User: The target is the jacalin-type lectin domain-containing protein from Ficus carica.

Target sequence: MLLVAPWDDGSHNEVQQINISYSTNVEHGAIASIQAIYNDAAGPVHGTTPPGFQTVTIPLQSEHIKKVSGYTGDSPLAPGFTVVRSLKFETDKQTYGPYGVQIGNQSINYEVKSGSRLVGFKGTSGILLHDIAVHIGGA

Starting antibody Fv: VH: QVQLKESGPGLVAPSQSLSITCTVSGFSLSSLAINWVRQPPEKGLEWLGMISVSGSTYYNSALKSRLSITKDNSKSQVFLKMNSLQTDDTARYYCAMSTPQITGLYWGQGTLVTVSA VL: NIMMTQSPSSLAVSAGEKVTMSCKSSQSLYLSELGKFFLAWYQQKPGQSPKLLIYWASNRHSGVPDRFTGSGSGTDFTLTINSVQTEDLAVYYCHQWFYGQTFGGGTKLEIK

The two are predicted to dock like this:
Amino acid sequence: MLLVAPWDDGSHNEVQQINISYSTNVEHGAIASIQAIYNDAAGPVHGTTPPGFQTVTIPLQSEHIKKVSGYTGDSPLAPGFTVVRSLKFETDKQTYGPYGVQIGNQSINYEVKSGSRLVGFKGTSGILLHDIAVHIGGA
Amino acid sequence: QVQLKESGPGLVAPSQSLSITCTVSGFSLSSLAINWVRQPPEKGLEWLGMISVSGSTYYNSALKSRLSITKDNSKSQVFLKMNSLQTDDTARYYCAMSTPQITGLYWGQGTLVTVSA
Amino acid sequence: NIMMTQSPSSLAVSAGEKVTMSCKSSQSLYLSELGKFFLAWYQQKPGQSPKLLIYWASNRHSGVPDRFTGSGSGTDFTLTINSVQTEDLAVYYCHQWFYGQTFGGGTKLEIK
Repeated sequence: MLLVAPWDDGSHNEVQQINISYSTNVEHGAIASIQAIYNDAAGPVHGTTPPGFQTVTIPLQSEHIKKVSGYTGDSPLAPGFTVVRSLKFETDKQTYGPYGVQIGNQSINYEVKSGSRLVGFKGTSGILLHDIAVHIGGA
Repeated sequence: QVQLKESGPGLVAPSQSLSITCTVSGFSLSSLAINWVRQPPEKGLEWLGMISVSGSTYYNSALKSRLSITKDNSKSQVFLKMNSLQTDDTARYYCAMSTPQITGLYWGQGTLVTVSA
Repeated sequence: NIMMTQSPSSLAVSAGEKVTMSCKSSQSLYLSELGKFFLAWYQQKPGQSPKLLIYWASNRHSGVPDRFTGSGSGTDFTLTINSVQTEDLAVYYCHQWFYGQTFGGGTKLEIK
């Protein structure tokens, strides 16, 4: 059994929806989970949905993600571990977020260049989301 | 399978410094938080400190002025240094890891350190 | 720091009996936003390192027999062994990591 749970949704044609569980508490706010719904499958929920965390559904059926940004840092909710503290998604139509708290000692920044698309997510999770990255494919 | 092994000096004179190495195998140290805990003979457990995955350190406030925890991810080693030892610092010293899923501690065998003239 | 008080300090029972031991914290270990109690229990058999039994107050670690049950809320936590076996001879420690990290003083279980 892995003590840290890396995950990879693989590459798909479209990301149709993203579900986020998050807290905006200034001291310990973070992203608890991410779930991507793809054109051909619903990905699993990566992380948890704690009872006091907020949830949001980001509909993307008519939009394409151009940038994923945010911060990672230490969290008192997972002492000793780095977590994703905030995420923001910019599309060709609007900005979603930021979700969580824009505090951290490292930034997340994935830009999707013209002629390319975001086609999947990967990361590491436990009780919270600890890392996130993207798959980029051609248009 | 993850294993933790402590290696220390065994016997140390009063007023000297203690150095203990925790060697991690079977998993990447860069993904683990490592705690130090000691247990005097026939007594309970005392948390000493922790080094996070990012390298940040946290110490028991009563001992903070005497403690230093560092690590070398490339060697899979975590180091505990404790200054100004006295006889009541005689204990078994453990390194212990935690994970983001469980947050409980997984312990090494510990190494006995005796402080005696 | 959060003080952790365990009781009794020791007890002796016959195999097959039910054992209950207490751990009390000087402040709440509950974080409502996560829905979790930041409390664990460890078993330390003679000559051995501590081993994790229970985390998040009531979750049994992998391989722990179901005769071990953790319960409690807020500041008051209980470890129960429903039908004690001879191999359960150990000292049991509670542990909090809500603020700093602290262990209780331990409860020594002996089998008559």

Every structure and binding outcome here is predicted, and none comes from a measurement.

The first step is VH Y58W with VH S98D, numbering each chain sequentially and marking binder residues VH or VL. VH Y58 hydrogen-bonds to target D74, and VH S98 grazes target P79 and F81. Does the pair improve predicted binding?

Advisor: No, predicted binding is far worse, so the starting design remains the baseline. The variant cannot be placed reliably on the target, and neither substitution can be blamed alone.

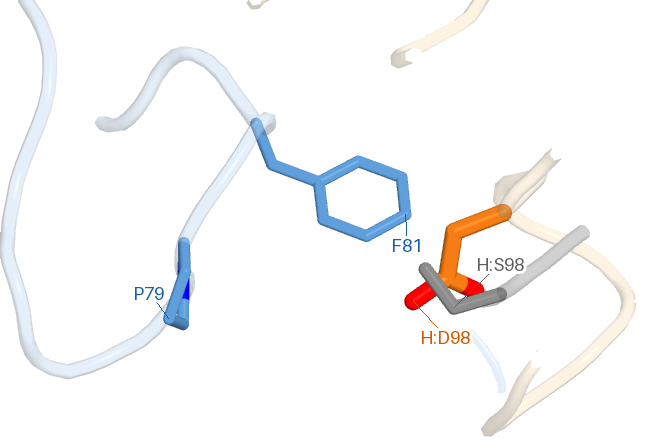
VH S98D, with the old side chain gray, the new one orange, and target P79 and F81 blue. These views use one predicted model apiece and draw its polar contacts as dashes; some don't hold up in repeat predictions, and the text doesn't count them.

User: Should I expect a boost from VH V53E, S54H and S98N with VL F38Q? VH V53 contacts target G80, F81 and T82, and VH S54 hydrogen-bonds to D74. VH S98 and VL F38 only brush that loop.

Advisor: No, expect a steep decline. No dependable binding pose emerges, so contacts cannot explain the loss.

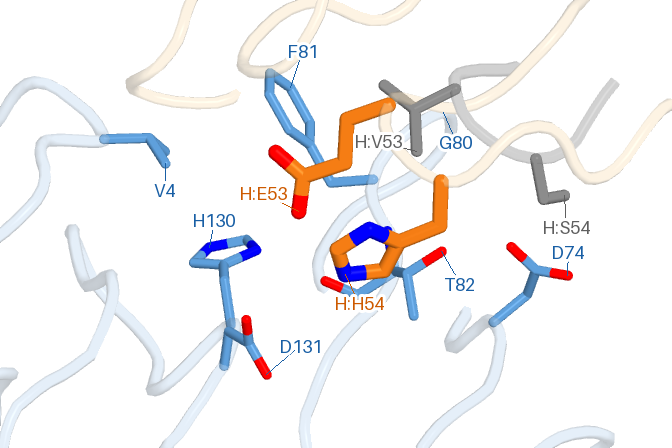
VH V53E and S54H near target D74, G80, F81 and T82.

User: Give me a call on VH Q101E: keep, cut, or indifferent? The glutamine hydrogen-bonds to the target's L3 backbone and rests against V4 and G126.

Advisor: Indifferent; predicted binding is about flat, and the baseline stays. Glutamate retains only G126, while VH L32 gains contact with L3, which may offset the loss.

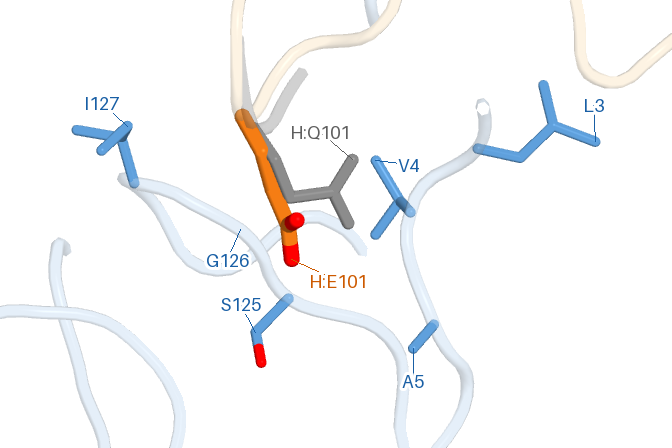
VH Q101E near target L3, V4 and G126.

User: Rate VH S56N with VL E33Y. VH S56 hydrogen-bonds to target D74. VL E33 hydrogen-bonds to target S23, H28 and the G52 backbone, and touches F53.

Advisor: Very harmful, the prediction says. VH N56 keeps the D74 bond. VL Y33 keeps the backbone bond and lies against N25, H28 and G52, but the S23 and H28 bonds vanish, and both it and VL L34 lose F53. A bulky ring may suit this polar spot poorly, though its effect isn't isolated.

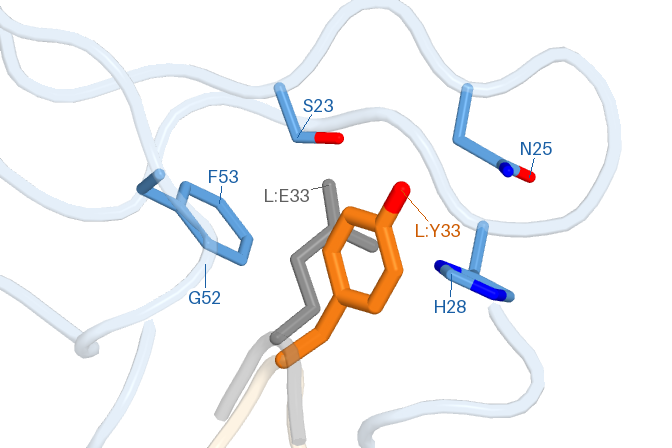
VL E33Y near target S23, N25, H28, G52 and F53.

User: Does VL E33Y with VH F27M, A33S and S98F raise predicted binding? VH F27 touches target V4, and VH A33 touches G80 and F81. VH S98 and VL E33 sit as before.

Advisor: No, modelled binding is far worse, with no trustworthy pose. Crowding near F81 is conceivable, but these substitutions cannot be separated.

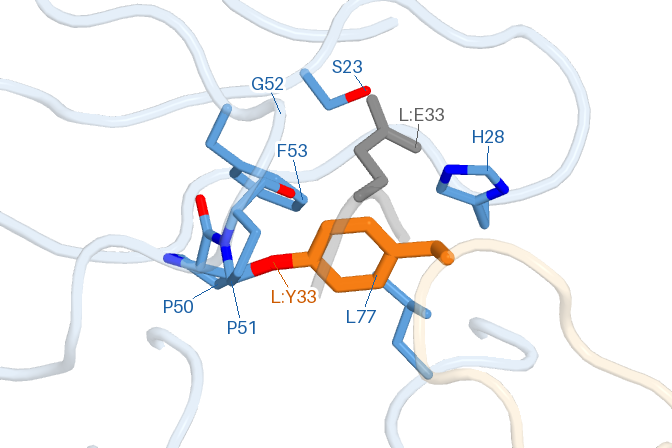
VL E33Y near target S23, H28, G52 and F53.

User: Should I expect VH T99P to boost binding? This CDR-H3 threonine rests on target L3.

Advisor: No, expect a decline. Proline only skims L3 and F81, and VL W97 loses P79, although VH I102 gains A78. Proline's constrained backbone probably reshapes the loop.

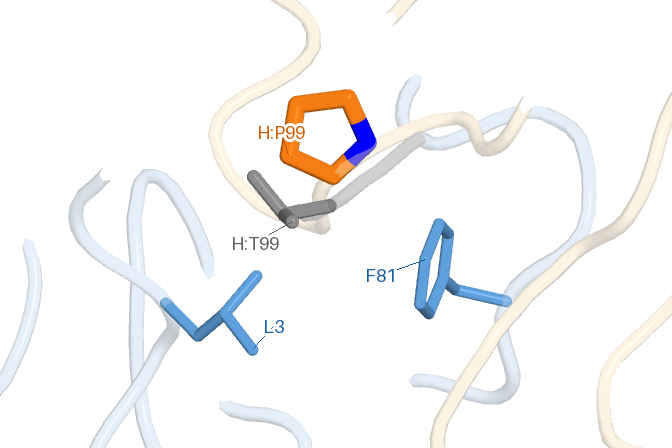
VH T99P near target L3 and F81.

User: Keep, cut, or indifferent on VL L34P? This CDR-L1 leucine nestles against target P50, F53 and L77.

Advisor: Cut; predicted binding worsens sharply, and the pose becomes uncertain. Proline likely removes hydrophobic packing and may also distort the loop.

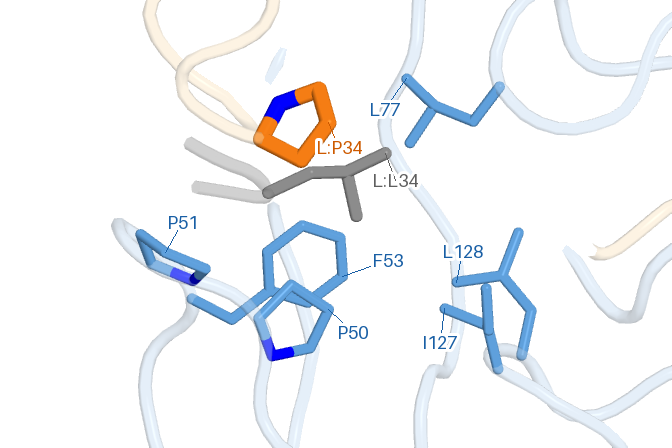
VL L34P near target P50, F53 and L77.

User: Rate VH S52N, in CDR-H2, where serine sits against target G80.

Advisor: Harmful, by prediction. Asparagine keeps G80 and adds a hydrogen bond to D74, and VH L32 gains L3. However, VH S54 and S56 lose their bonds to D74, so the new bond seems to displace a better arrangement.

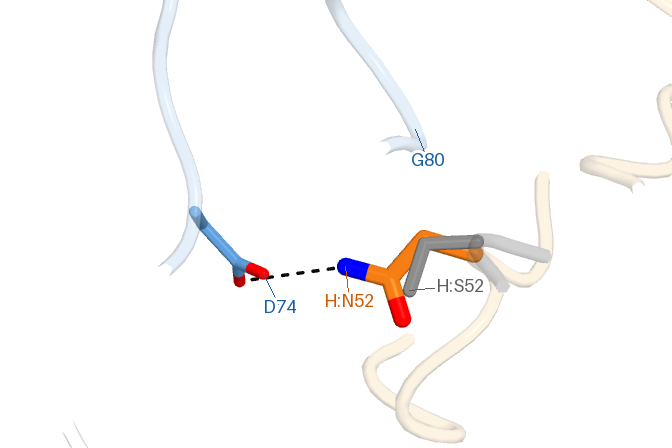
VH S52N near target D74 and G80.

User: Do VH S31V and T99I with VL L31G and L34G improve modelled binding? VH S31 grazes target V4 and F81, and VH T99 touches L3. Both leucines contact L77, with VL L34 also reaching P50 and F53.

Advisor: No, it is predicted to bind far worse, without a reliable pose. The glycines plausibly strip hydrophobic cover from L77 and loosen CDR-L1, though the VH substitutions may contribute.

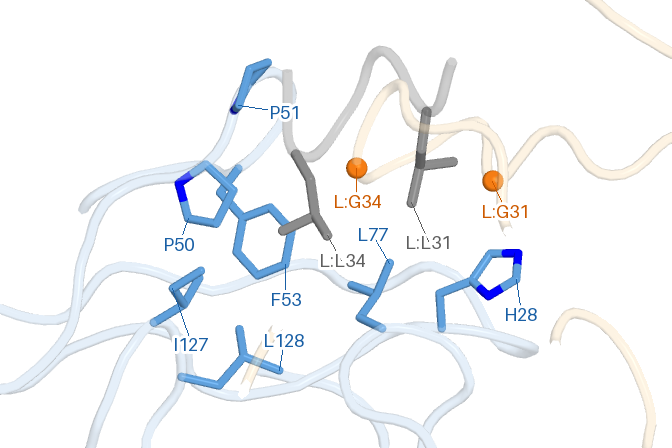
VL L34G and L31G near target P50, F53 and L77.

User: Should I expect a boost from VH V53N and S98M? VH V53 shares a backbone hydrogen bond with target G80 and touches F81 and T82. VH S98 skims P79 and F81.

Advisor: No, expect little change, so the baseline stands. VH N53 keeps G80 and F81 and bonds to the T82 backbone, while VH M98 meets F81. VH P100 gains a backbone bond to I127, but VH S54 trades D74 for T82 and VL W97 loses P79. Gains and losses appear to cancel.

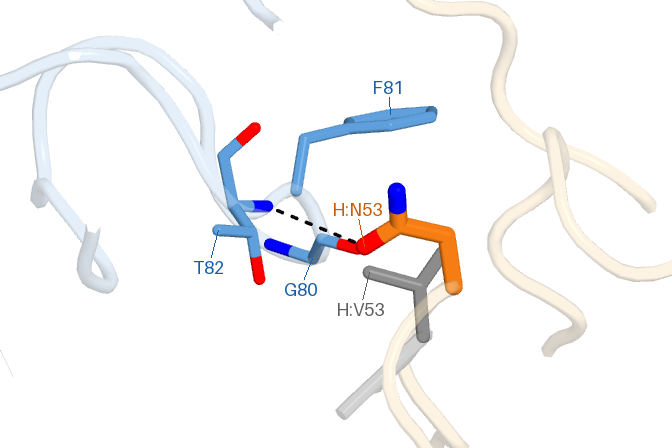
VH V53N near target G80, F81 and T82.

User: Give me a call on VH Q101F with VL W97V. The glutamine contacts target L3, V4 and G126, and the CDR-L3 tryptophan lies on P79.

Advisor: Cut; computed binding is far worse. VH F101 meets G126 and I127 but lacks the L3 bond, VL V97 makes no lasting contact, and VH P100 loses H130. Glutamate also lost the L3 bond without a clear penalty, so a wider CDR-H3 shift may matter more.

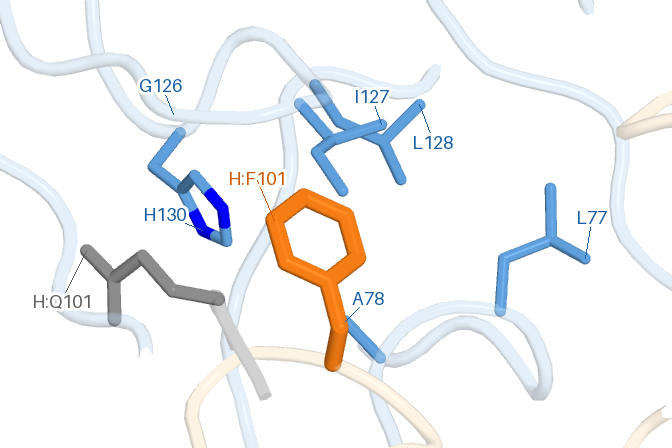
VH Q101F near target G126 and I127, with the old binder laid onto the new pose.

User: Rate VL F38W. This CDR-L1 phenylalanine only brushes target P76 and L77.

Advisor: Beneficial, by prediction, and it becomes the baseline. Tryptophan settles against L77 and P79, and VH Q101 gains L2, though some contacts elsewhere go, including VL L34 with F53. The larger ring probably reaches nonpolar surface that phenylalanine left uncovered.

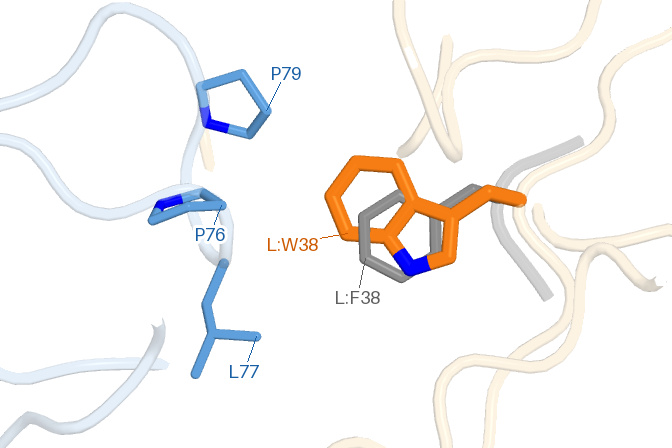
VL F38W near target P76, L77 and P79.

User: Do VH S54Y and S56H with VL E33Q and W97V help predicted binding? Both serines now just skim target D74. VL E33 still bonds to S23, H28 and G52, and VL W97 touches P79.

Advisor: No, predicted binding falls far below the baseline. With no credible pose, the cause stays unresolved.

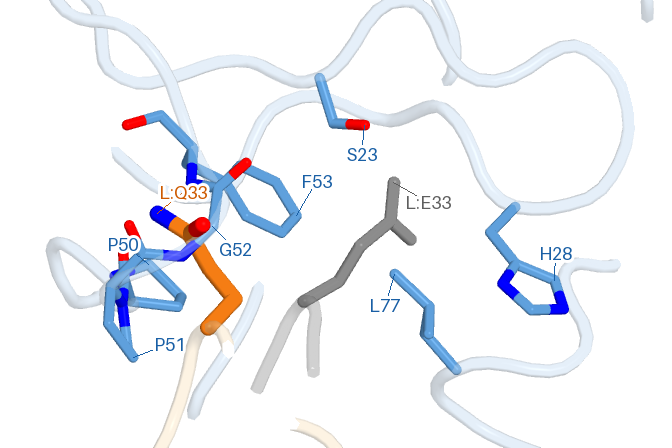
VL E33Q near target S23, H28 and G52, with the variant laid onto the earlier design's pose.

User: Should I expect a boost from VH F27L, M50Y, S54D and Q101M? VH F27 now touches target L3, VH M50 covers P79 and G80, and VH S54 grazes D74 and T82. VH Q101 touches L2 and G126 and bonds to the L3 backbone.

Advisor: No, expect a large decline. VH L27 loses steady contact, VH Y50 keeps only G80, and VH M101 moves to I127. VH D54 puts a negative charge beside target D74, which also loses its bond from VH Y58. Repulsion is a plausible contributor.

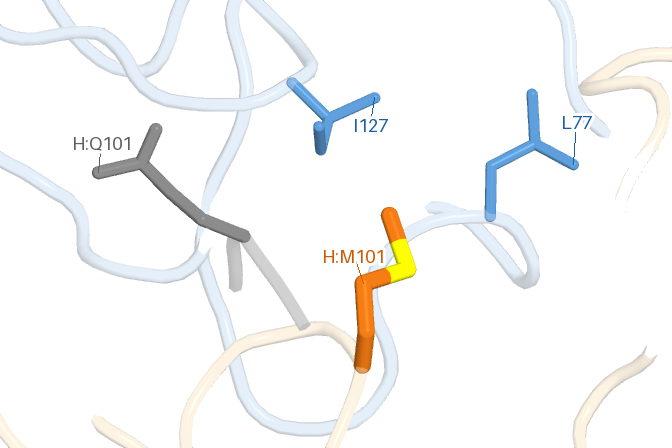
VH Q101M near target L77 and I127, with the old binder laid onto the new pose.

User: Keep, cut, or indifferent on VH A33P, I102T and T103Y with VL E33D? VH A33 touches target G80 and F81, VH I102 touches L2, and VH T103 has no stable contact. VL E33 bonds to S23, H28 and G52.

Advisor: Keep; predicted binding improves, making this the baseline. VH Y103 hydrogen-bonds to the L77 backbone and lies against L77, A78, P79, F81 and I127. VH P33 retains G80 and F81, VH T102 releases L2, and VL D33 holds H28 and G52 but not S23. Tyrosine filling a hydrophobic patch is an appealing explanation, although no variant isolates it.

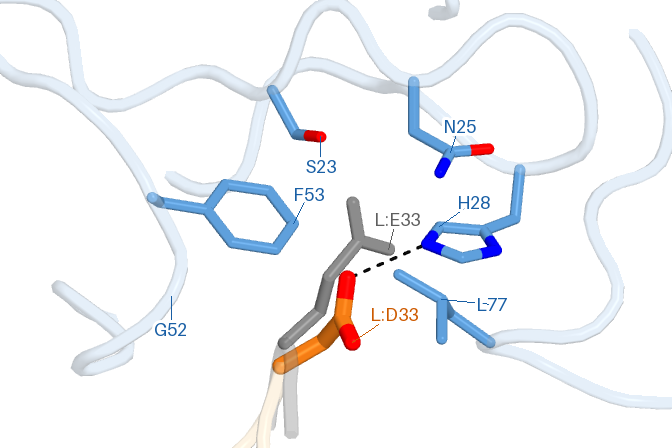
VL E33D near target S23, N25, H28 and G52.

User: Rate VH T99G and Q101N with VL S32N and D33N. VH T99 touches target L3, while VH Q101 now skims L2 through A5 and S125 through I127. VL S32 grazes P51 and G52, and VL D33 bonds to H28 and G52.

Advisor: Harmful, according to the prediction. VH G99 loses L3, VH N101 meets G126, and VL N32 changes little. VL N33 keeps H28 and gains L77 but drops the G52 backbone bond. A looser CDR-H3 or the lost charge could contribute.

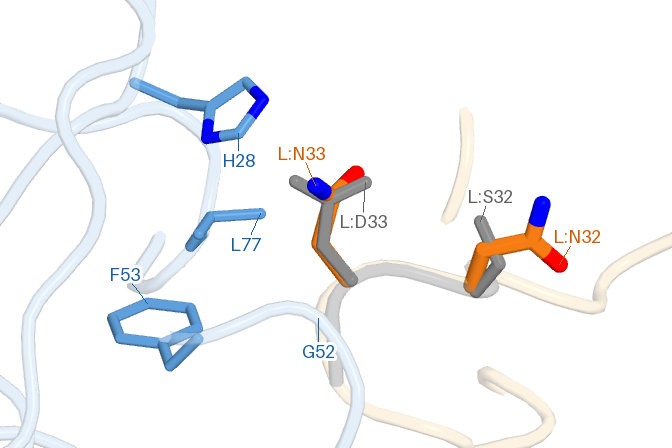
VL D33N and S32N near target H28, G52, F53 and L77.

User: Do VL L31V and W97I strengthen predicted binding? The leucine rests on target L77, and the tryptophan now only brushes P79.

Advisor: Yes, predicted binding goes up, and both carry forward. VL V31 only grazes L77, VL I97 has no persistent contact, and VH Q101 gains A5. These contacts don't readily explain the improvement.

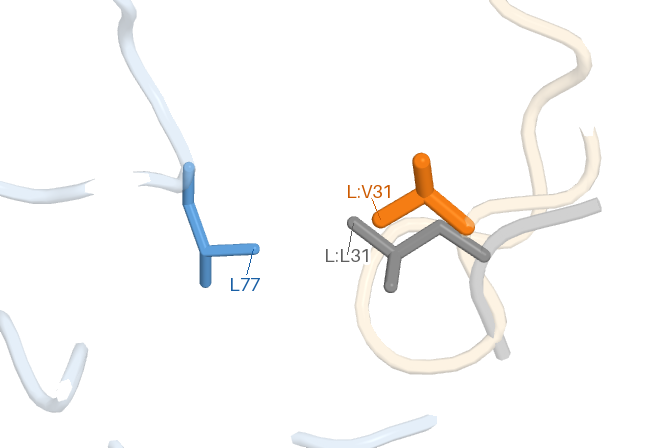
VL L31V near target L77.

User: Which design is best overall, and what does this target want?

Advisor: The best carries VH A33P, I102T and T103Y with VL L31V, E33D, F38W and W97I. It is predicted to bind far better than the start, with a confidently modelled interface.

Final design: VH: QVQLKESGPGLVAPSQSLSITCTVSGFSLSSLPINWVRQPPEKGLEWLGMISVSGSTYYNSALKSRLSITKDNSKSQVFLKMNSLQTDDTARYYCAMSTPQTYGLYWGQGTLVTVSA VL: NIMMTQSPSSLAVSAGEKVTMSCKSSQSLYVSDLGKFWLAWYQQKPGQSPKLLIYWASNRHSGVPDRFTGSGSGTDFTLTINSVQTEDLAVYYCHQIFYGQTFGGGTKLEIK

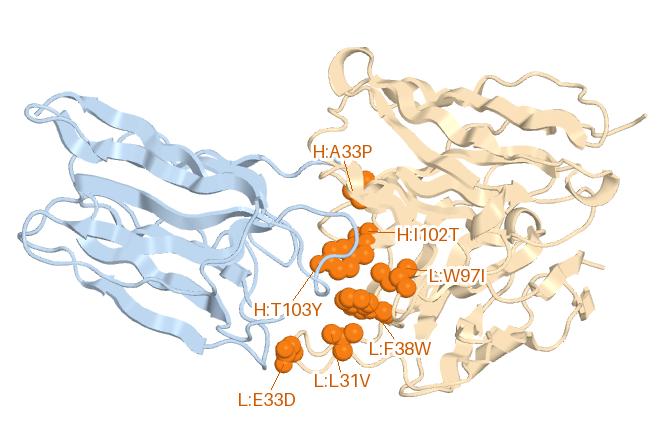
The whole final complex, with the target pale blue, the binder pale orange, and side chains that differ from the start as orange spheres.

The predictions favor covering the target's nonpolar L77 to F81 loop with large aromatics: tryptophan at VL 38, the only gain isolated, and probably tyrosine at VH 103. VH P33, M50 and V53 line the same loop, and VL L34 bridges target P50 and L77. VH T99 rests on target L3, while VH P100 meets F81, I127 and H130.

At the polar edges, they favor small serines at VH 52 and 54 near target D74, and apparently an acidic residue at VL 33 beside target H28. VL 97 need not be aromatic.

They disfavor proline at VL 34 or VH 99 and asparagine at VH 52. On weaker evidence from combined substitutions, they also disfavor a negative charge beside target D74, tyrosine at VL 33, and glycines at VL 31 and 34.